Fitting an antibody to the charged helices of ribosomal protein L29

A helical surface crowded with lysine and arginine poses an awkward chemical problem. Its charges are comfortable in water, and the leucines and isoleucines between them are hard to cover without burying a charge too. The target here, ribosomal protein L29 from Bacillaceae, offers just such a surface. The contacts and binding outcomes described below all come from structural prediction, and none has been measured.

The target sequence is: MNKSLILLDIQTLNNELSNNRKRSIKIIKRLQQEPTNLMLKRRLKKIKLDNENISKKQHELWKLYKEK

The starting antibody Fv is: VH: QVQLVQSGAEVKKPGSSVKVSCKASGGSISNHPVSWVRQAPGQGLEWMGWILPLVSLPNYAQKFQGRVIITADESSNTAYMELNSLKSEDTAVYYCAKKYGFDVDASPDDEERNVDIWGQGTMVTVSS VL: DIVLTQTPLSLPVSLGDQASISCRSSQSLLDDDGDYYLHWYLQKPGQSPKLLIYKASNRASGVPDRFSGSGSGTDFTLKISRVEAEDLGVYFCSQRSLEEPSTFGAGTKLELK

Structure prediction before any mutation:
Amino acid sequence: MNKSLILLDIQTLNNELSNNRKRSIKIIKRLQQEPTNLMLKRRLKKIKLDNENISKKQHELWKLYKEK
Amino acid sequence: QVQLVQSGAEVKKPGSSVKVSCKASGGSISNHPVSWVRQAPGQGLEWMGWILPLVSLPNYAQKFQGRVIITADESSNTAYMELNSLKSEDTAVYYCAKKYGFDVDASPDDEERNVDIWGQGTMVTVSS
Amino acid sequence: DIVLTQTPLSLPVSLGDQASISCRSSQSLLDDDGDYYLHWYLQKPGQSPKLLIYKASNRASGVPDRFSGSGSGTDFTLKISRVEAEDLGVYFCSQRSLEEPSTFGAGTKLELK
């Protein structure tokens, strides 16, 4: 995989994080009004796991970039 | 009360990468955003990005998208900023700062939301 | 990205003078809560920046009352009623919202004539 394809994949993952940012902000604003809403807390945990997986993929892509 | 301690100065070659750490003490990093800001010698402040550790959610300045990775490790209470494909223009002091205002468990009027704490800075020099 | 334009870039003063620093934003900084997410920092040589004013007009803890912030929409001002030697340094405005990338003004150096 050449370096420019690796950078494109990293940018795609940044776009996924941007979408998750918008969702998280909406949920966090609602939790400030509904602090005991367990469904909203569960949705944040799911987003956290997704963001952690995306960050892990980005780290591996940067490792691959350095090796080339 | 809360303190941010950064890793030591680094000298790097162009094309390499650097990873700066920012360890919190006296409080958890999980509940507030952690920002990364740099300052080239004799220049102004330049925001690079931030992370909300609560949801492991980074946000990057457009200039650094594709080159920067900001992460947090709650078990070590440490945030990280990795900058890749270094150029001489990346020579700067890099700061972490605790961003106020975004705590799920605090009231909107909580004074802790207004605290702004900066690390001591990490000098990164990029030269041949 | 939101552009912040500071004027002046250099502001020579005598001690005891009143000083005024302007920050203009390329977009309104009013958030949904009715707050302006424009902040002011002072950086002294060899130190990290320190927050002076948050949300346009609120003094941070420990900041003397000779510092005041004002403004709305796109136009913001930091005033120092009587400059003291400890006030010398570089002043930055910053916008820091959760929905937009943060940015800084270029800085205003407050220095003795």

Numbering runs sequentially along each chain, without an antibody numbering scheme. Antibody residues are marked heavy or light.

At the start, heavy V55 in CDR-H2 rests against the target's L44 and K48, and its backbone hydrogen-bonds to N51. Heavy F102 and V104 in CDR-H3 cover target I28, while light D32 and E99 form salt bridges with target K29. Each trial modifies the running best and is compared with it.

What happens with heavy V to L at position 55, L to I at 57 and N to T at 59, plus light L to I at 98? The variant ranks far worse. No reliable binding pose emerges. The original heavy residues met target L44, K48, N51, N20 and R21, so even conservative substitutions may upset a close fit, though no single one can be blamed.

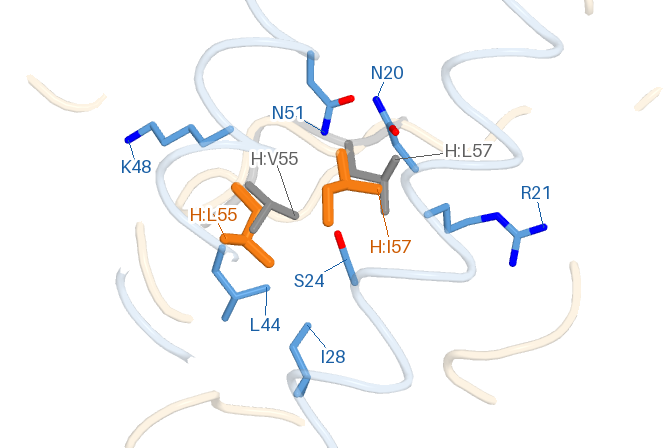
Heavy V to L at 55 and L to I at 57 near target R21, L44, K48 and N51, with old side chains gray, new ones orange and target residues blue. In every panel, a dashed line is a polar contact in that particular model; the description keeps to bonds found in a majority of the models.

How about heavy V to I at position 104 with light S to D at 97? The ranking is about level, and the starting design stays. Heavy I104 keeps target I28 but gives up L31, while heavy W50 picks up target R21. Light position 97, in CDR-L3, makes no lasting contact either way.

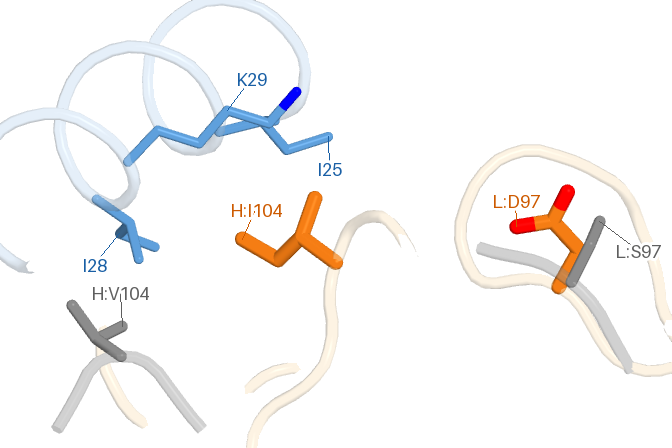
Heavy V to I at 104 and light S to D at 97 with target I25, I28 and K29, the old binder overlaid on the new pose.

What comes of heavy L to W at position 54 and F to H at 102, with light L to F at 98 and E to K at 99? This set ranks worse. Its placement on the target is uncertain. It puts a polar ring where heavy F102 covered target I28 and reverses the charge that paired with target K29; either could hurt, as could the added bulk.

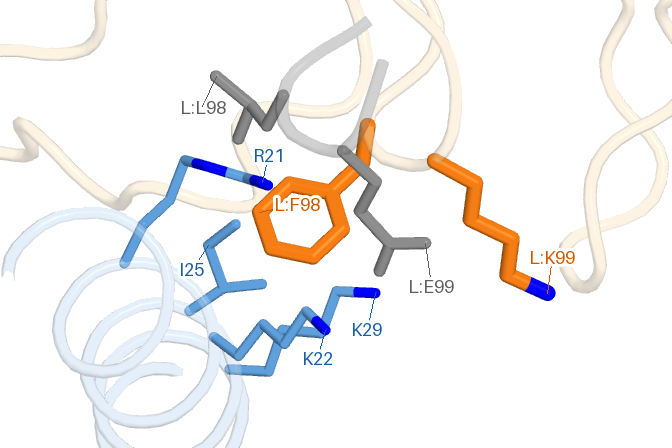
Light L to F at 98 and E to K at 99 with target R21, K22, I25 and K29, the variant overlaid on the earlier pose.

What follows from heavy P to E at position 53, K to T at 99, G to L at 101 and V to F at 104? The design ranks better and becomes the running best. Where proline only grazed target K48, heavy E53 forms a salt bridge. Heavy F104 stays on target I28, and heavy positions 99 and 101 hold no contact before or after. The new charge pair is a plausible cause, but the substitutions share the credit.

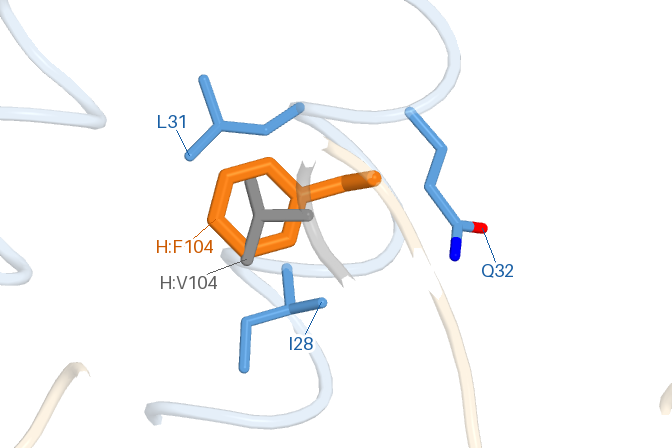
Heavy V to F at 104 beside target I28, L31 and Q32.

Where do heavy N to D at position 59 and F to Y at 104, with light D to H at 32 and L to F at 98, lead? They rank worse. Heavy D59 gains a salt bridge to target R21, but heavy Y104 leaves I28 for Q32. Light F98 sits more loosely on target I25, and light position 32 loses its faint touch on K29. The lost nonpolar packing may outweigh the new bridge.

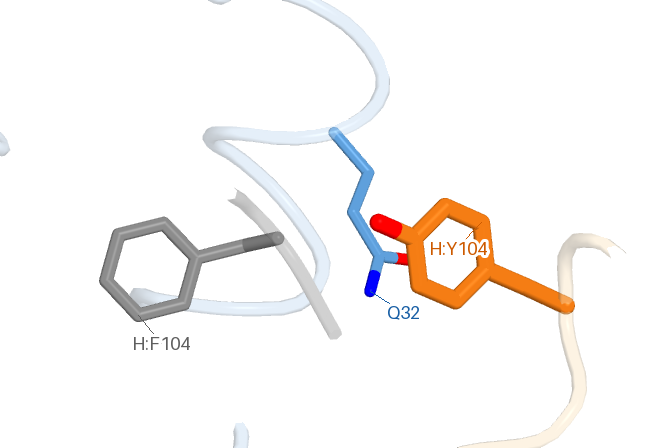
Heavy F to Y at 104 beside target Q32, the old binder overlaid on the new pose.

What does heavy E to D at position 53 do alone? It ranks far worse. The model can no longer place the antibody with confidence. Aspartate keeps the charge but is one methylene shorter, which suggests that an acid here needs glutamate's reach to meet target K48.

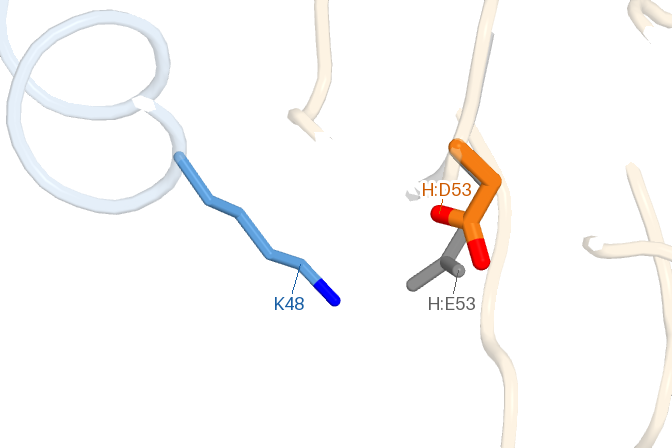
Heavy E to D at 53 beside target K48.

And heavy L to V at position 54 with F to P at 104? The pair ranks far worse. The pose shifts: heavy P104 loses target I28, heavy L52 moves onto it, and heavy V54 makes only glancing contacts, as leucine did. Proline removes the aromatic ring and constrains the backbone, which may unsettle CDR-H3.

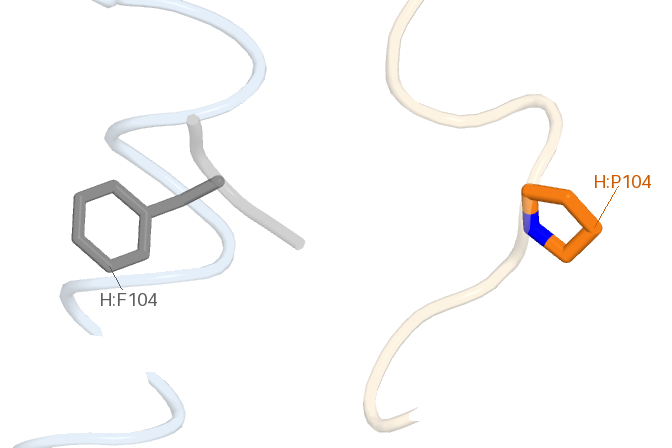
Heavy F to P at 104, the old binder overlaid on the new pose, with no target residue near enough to draw.

What about light E to D at position 99? This ranks better and is carried forward. By now light E99 lies against target I25, whereas the shorter aspartate just brushes R21 and K22. Elsewhere, heavy F104 gains target I25, heavy W50 settles on R21, and the backbone of heavy G66 hydrogen-bonds to K66. The benefit seems indirect, perhaps from leaving I25 to a nonpolar partner.

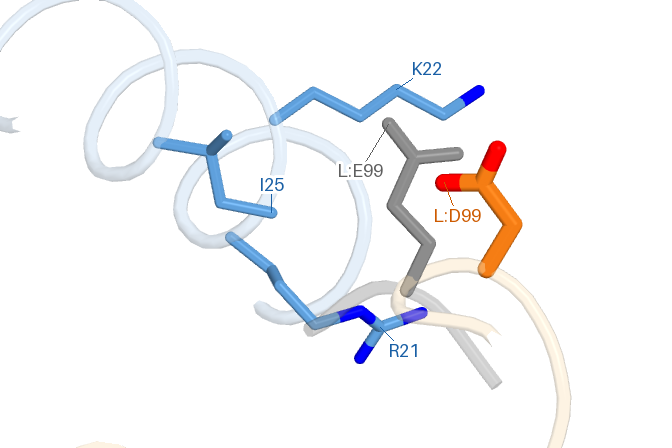
Light E to D at 99 near target R21, K22 and I25.

How do heavy L to F at position 54, F to M at 104 and D to T at 105 fare with light D to S at 99? Together they rank far worse. Heavy F54 still covers target I28, but heavy M104 drops I25, heavy T105 loses a backbone hydrogen bond to Q32, and light S99 only skims R21. Heavy V55, S56 and G66 also shed contacts, so the loosening looks widespread.

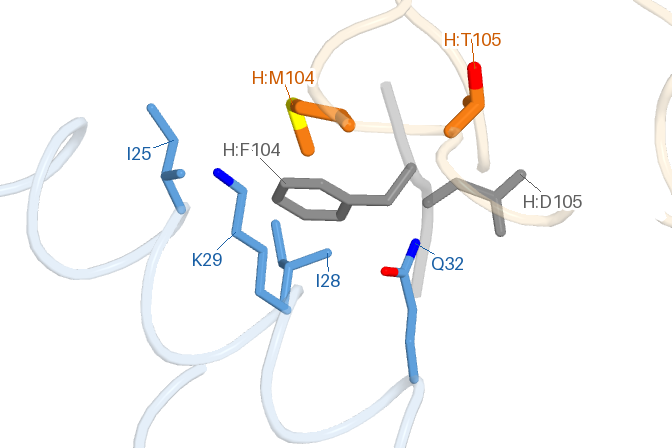
Heavy F to M at 104 and D to T at 105 with target I25, I28, K29 and Q32.

What is the effect of heavy V to F at position 55 and D to I at 105? The result ranks far worse. No dependable pose is found. Valine was nestled among target S24, L44 and I47, where a phenyl ring may not fit, although heavy D105, with its backbone bond to target Q32, changes too.

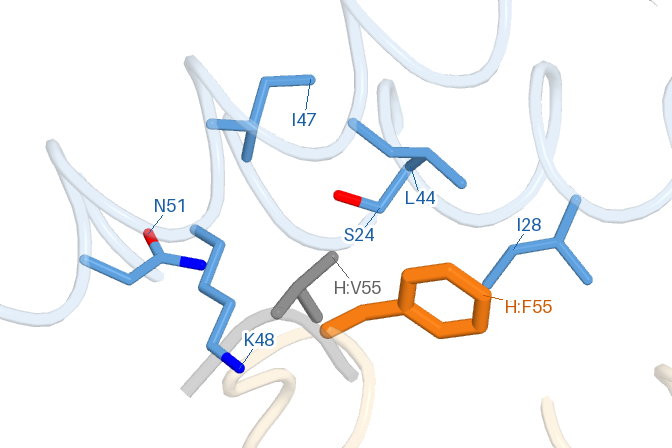
Heavy V to F at 55 among target S24, L44, I47 and N51.

What of heavy Y to I at position 100 and D to N at 103? The variant ranks better and takes over as the running best. Heavy N103 makes a backbone hydrogen bond to target K29, where aspartate had no steady contact, and heavy position 100 stays out of contact. Since the bond uses the backbone, the gain may reflect loop shape, and either substitution could be responsible.

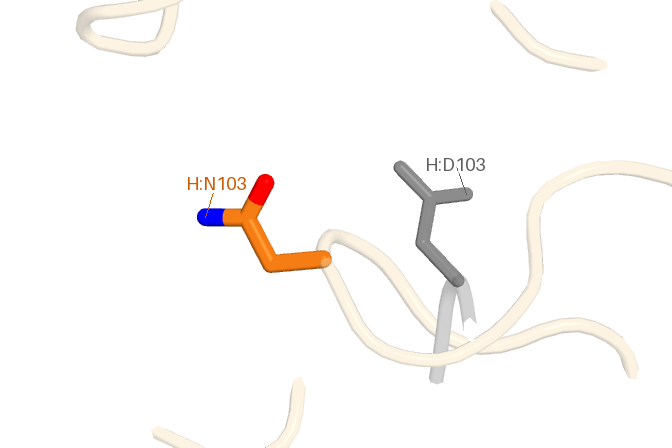
Heavy D to N at 103, the old binder overlaid on the new pose, with no target residue near enough to draw.

What results from heavy H to F at position 32, N to D at 103 and F to L at 104, plus light R to H at 96? The combination ranks far worse. The bond to target K29 disappears, and heavy L104 trades I25 and I28 for L31 as the pose moves. Heavy N59 and F102 gain contacts while heavy W50, L54 and S56 lose some. Heavy position 32 and light position 96 have no stable target contact in either form.

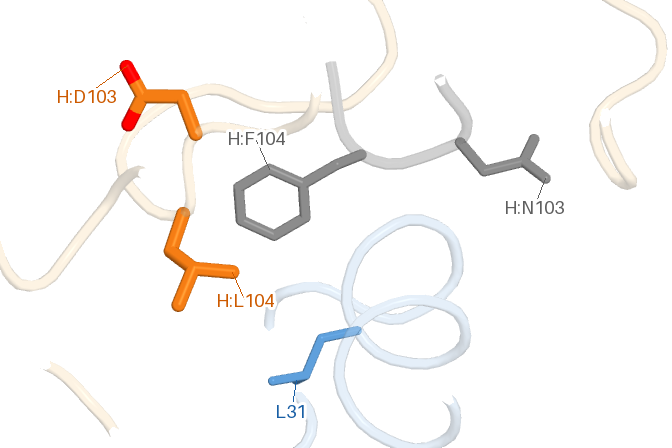
Heavy F to L at 104 and N to D at 103 with target L31, the old binder overlaid on the new pose.

How does heavy L to D at position 54 with F to L at 104 compare? It ranks far worse. Heavy L54 covered target I28 and L44, whereas aspartate merely grazes K48, and heavy L104 keeps I28 without I25. Both changes thin the nonpolar cover, a likely reason for the drop.

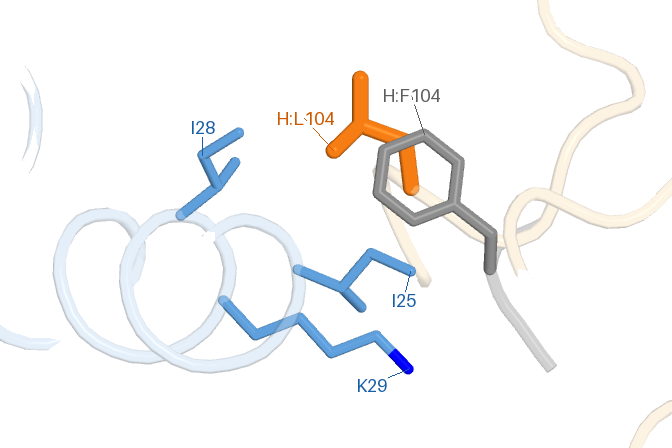
Heavy F to L at 104 near target I25, I28 and K29.

What does heavy V to F at position 55 do by itself? Alone, it ranks far worse. Again there is no trustworthy pose, so the ring needs no help from a change at heavy position 105. The space between target S24, L44 and I47 appears too tight for it.

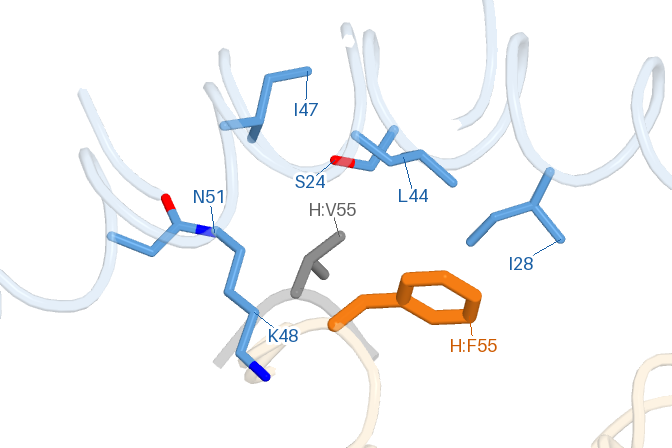
Heavy V to F at 55 with target S24, I28, L44, I47, K48 and N51.

And heavy S to R at position 56? Arginine ranks far worse. It replaces serine's hydrogen bond to target E52 with a salt bridge, but brings a positive charge close to target K48, and the bridge from heavy E53 is lost. The new pair apparently costs more than it supplies.

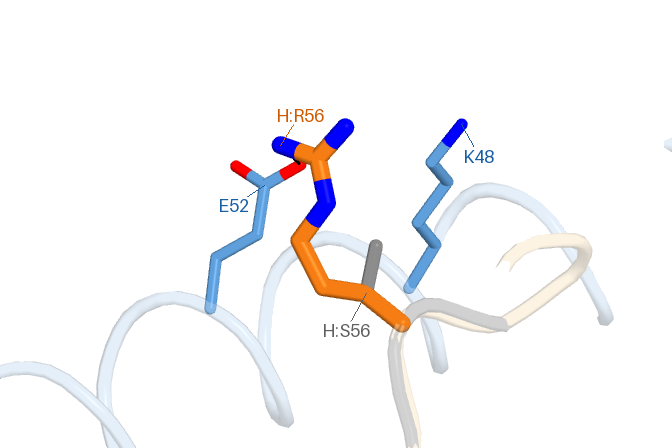
Heavy S to R at 56 beside target K48 and E52.

How does heavy V to Q at position 55 turn out? The design ranks far worse. It has no convincing pose. Glutamine is longer and more polar than valine, and with the leucine and phenylalanine variants it points to a site that prefers something compact and nonpolar.

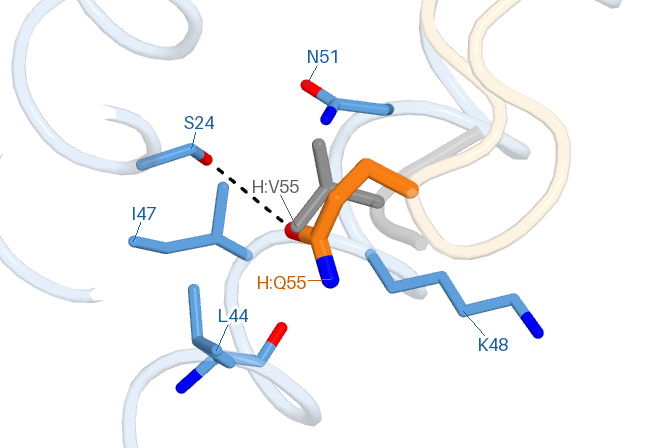
Heavy V to Q at 55 among target S24, L44, I47, K48 and N51.

What happens with heavy E to H at position 53? This substitution ranks far worse. The pose is again unresolved. Histidine cannot offer target K48 a negative charge, but neither could the original proline, so the ring's shape may matter as well.

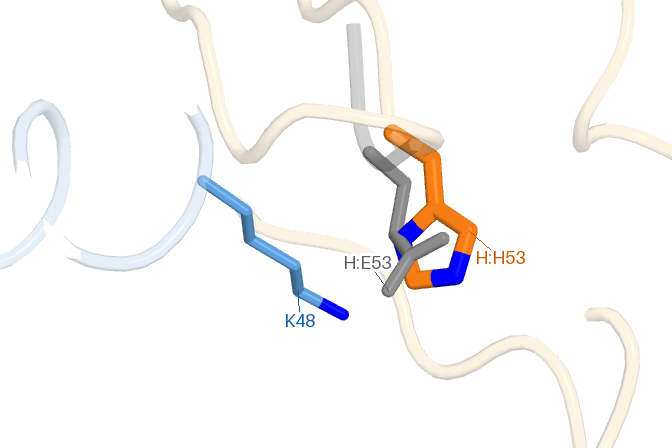
Heavy E to H at 53 beside target K48.

The overall best design carries heavy E53, T99, I100, L101, N103 and F104, with light D99. It ranks far better than the start, and its predicted interface is moderately confident.

Its sequence is: VH: QVQLVQSGAEVKKPGSSVKVSCKASGGSISNHPVSWVRQAPGQGLEWMGWILELVSLPNYAQKFQGRVIITADESSNTAYMELNSLKSEDTAVYYCAKTILFNFDASPDDEERNVDIWGQGTMVTVSS VL: DIVLTQTPLSLPVSLGDQASISCRSSQSLLDDDGDYYLHWYLQKPGQSPKLLIYKASNRASGVPDRFSGSGSGTDFTLKISRVEAEDLGVYFCSQRSLDEPSTFGAGTKLELK

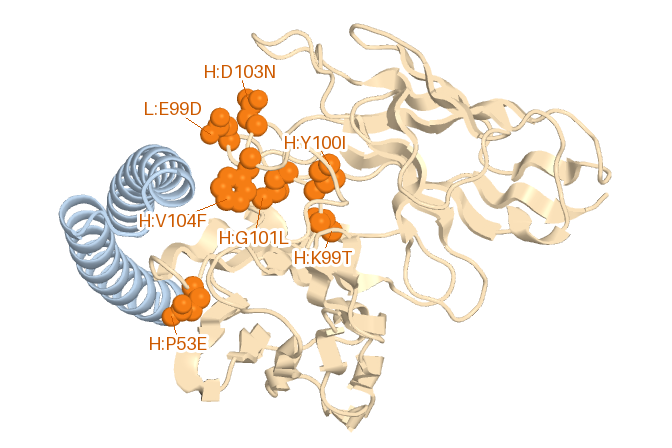
The final complex, target pale blue and binder pale orange, with side chains that differ from the start as orange spheres.

The predictions favor an interface centered on CDR-H2: glutamate at heavy 53 to reach target K48, a compact valine at heavy 55 against S24, L44 and I47, and a small hydrogen-bonding serine at heavy 56 for E52. Nonpolar side chains cover target I25, I28 and L44, with heavy L54, heavy F104 and light L98 preferred, though those choices are never tested singly. Heavy W50 and L57 lie against target R21, the backbone of heavy N103 meets K29, and framework residues heavy Q65 and G66 reach W62 and K66. At light 99, aspartate is favored over glutamate.

The models argue against larger side chains at heavy 55, aspartate or histidine at heavy 53, and positive charge beside target K48. Even on this highly charged surface, they favor keeping the nonpolar patch covered and the existing charge pair intact over adding a salt bridge at their expense.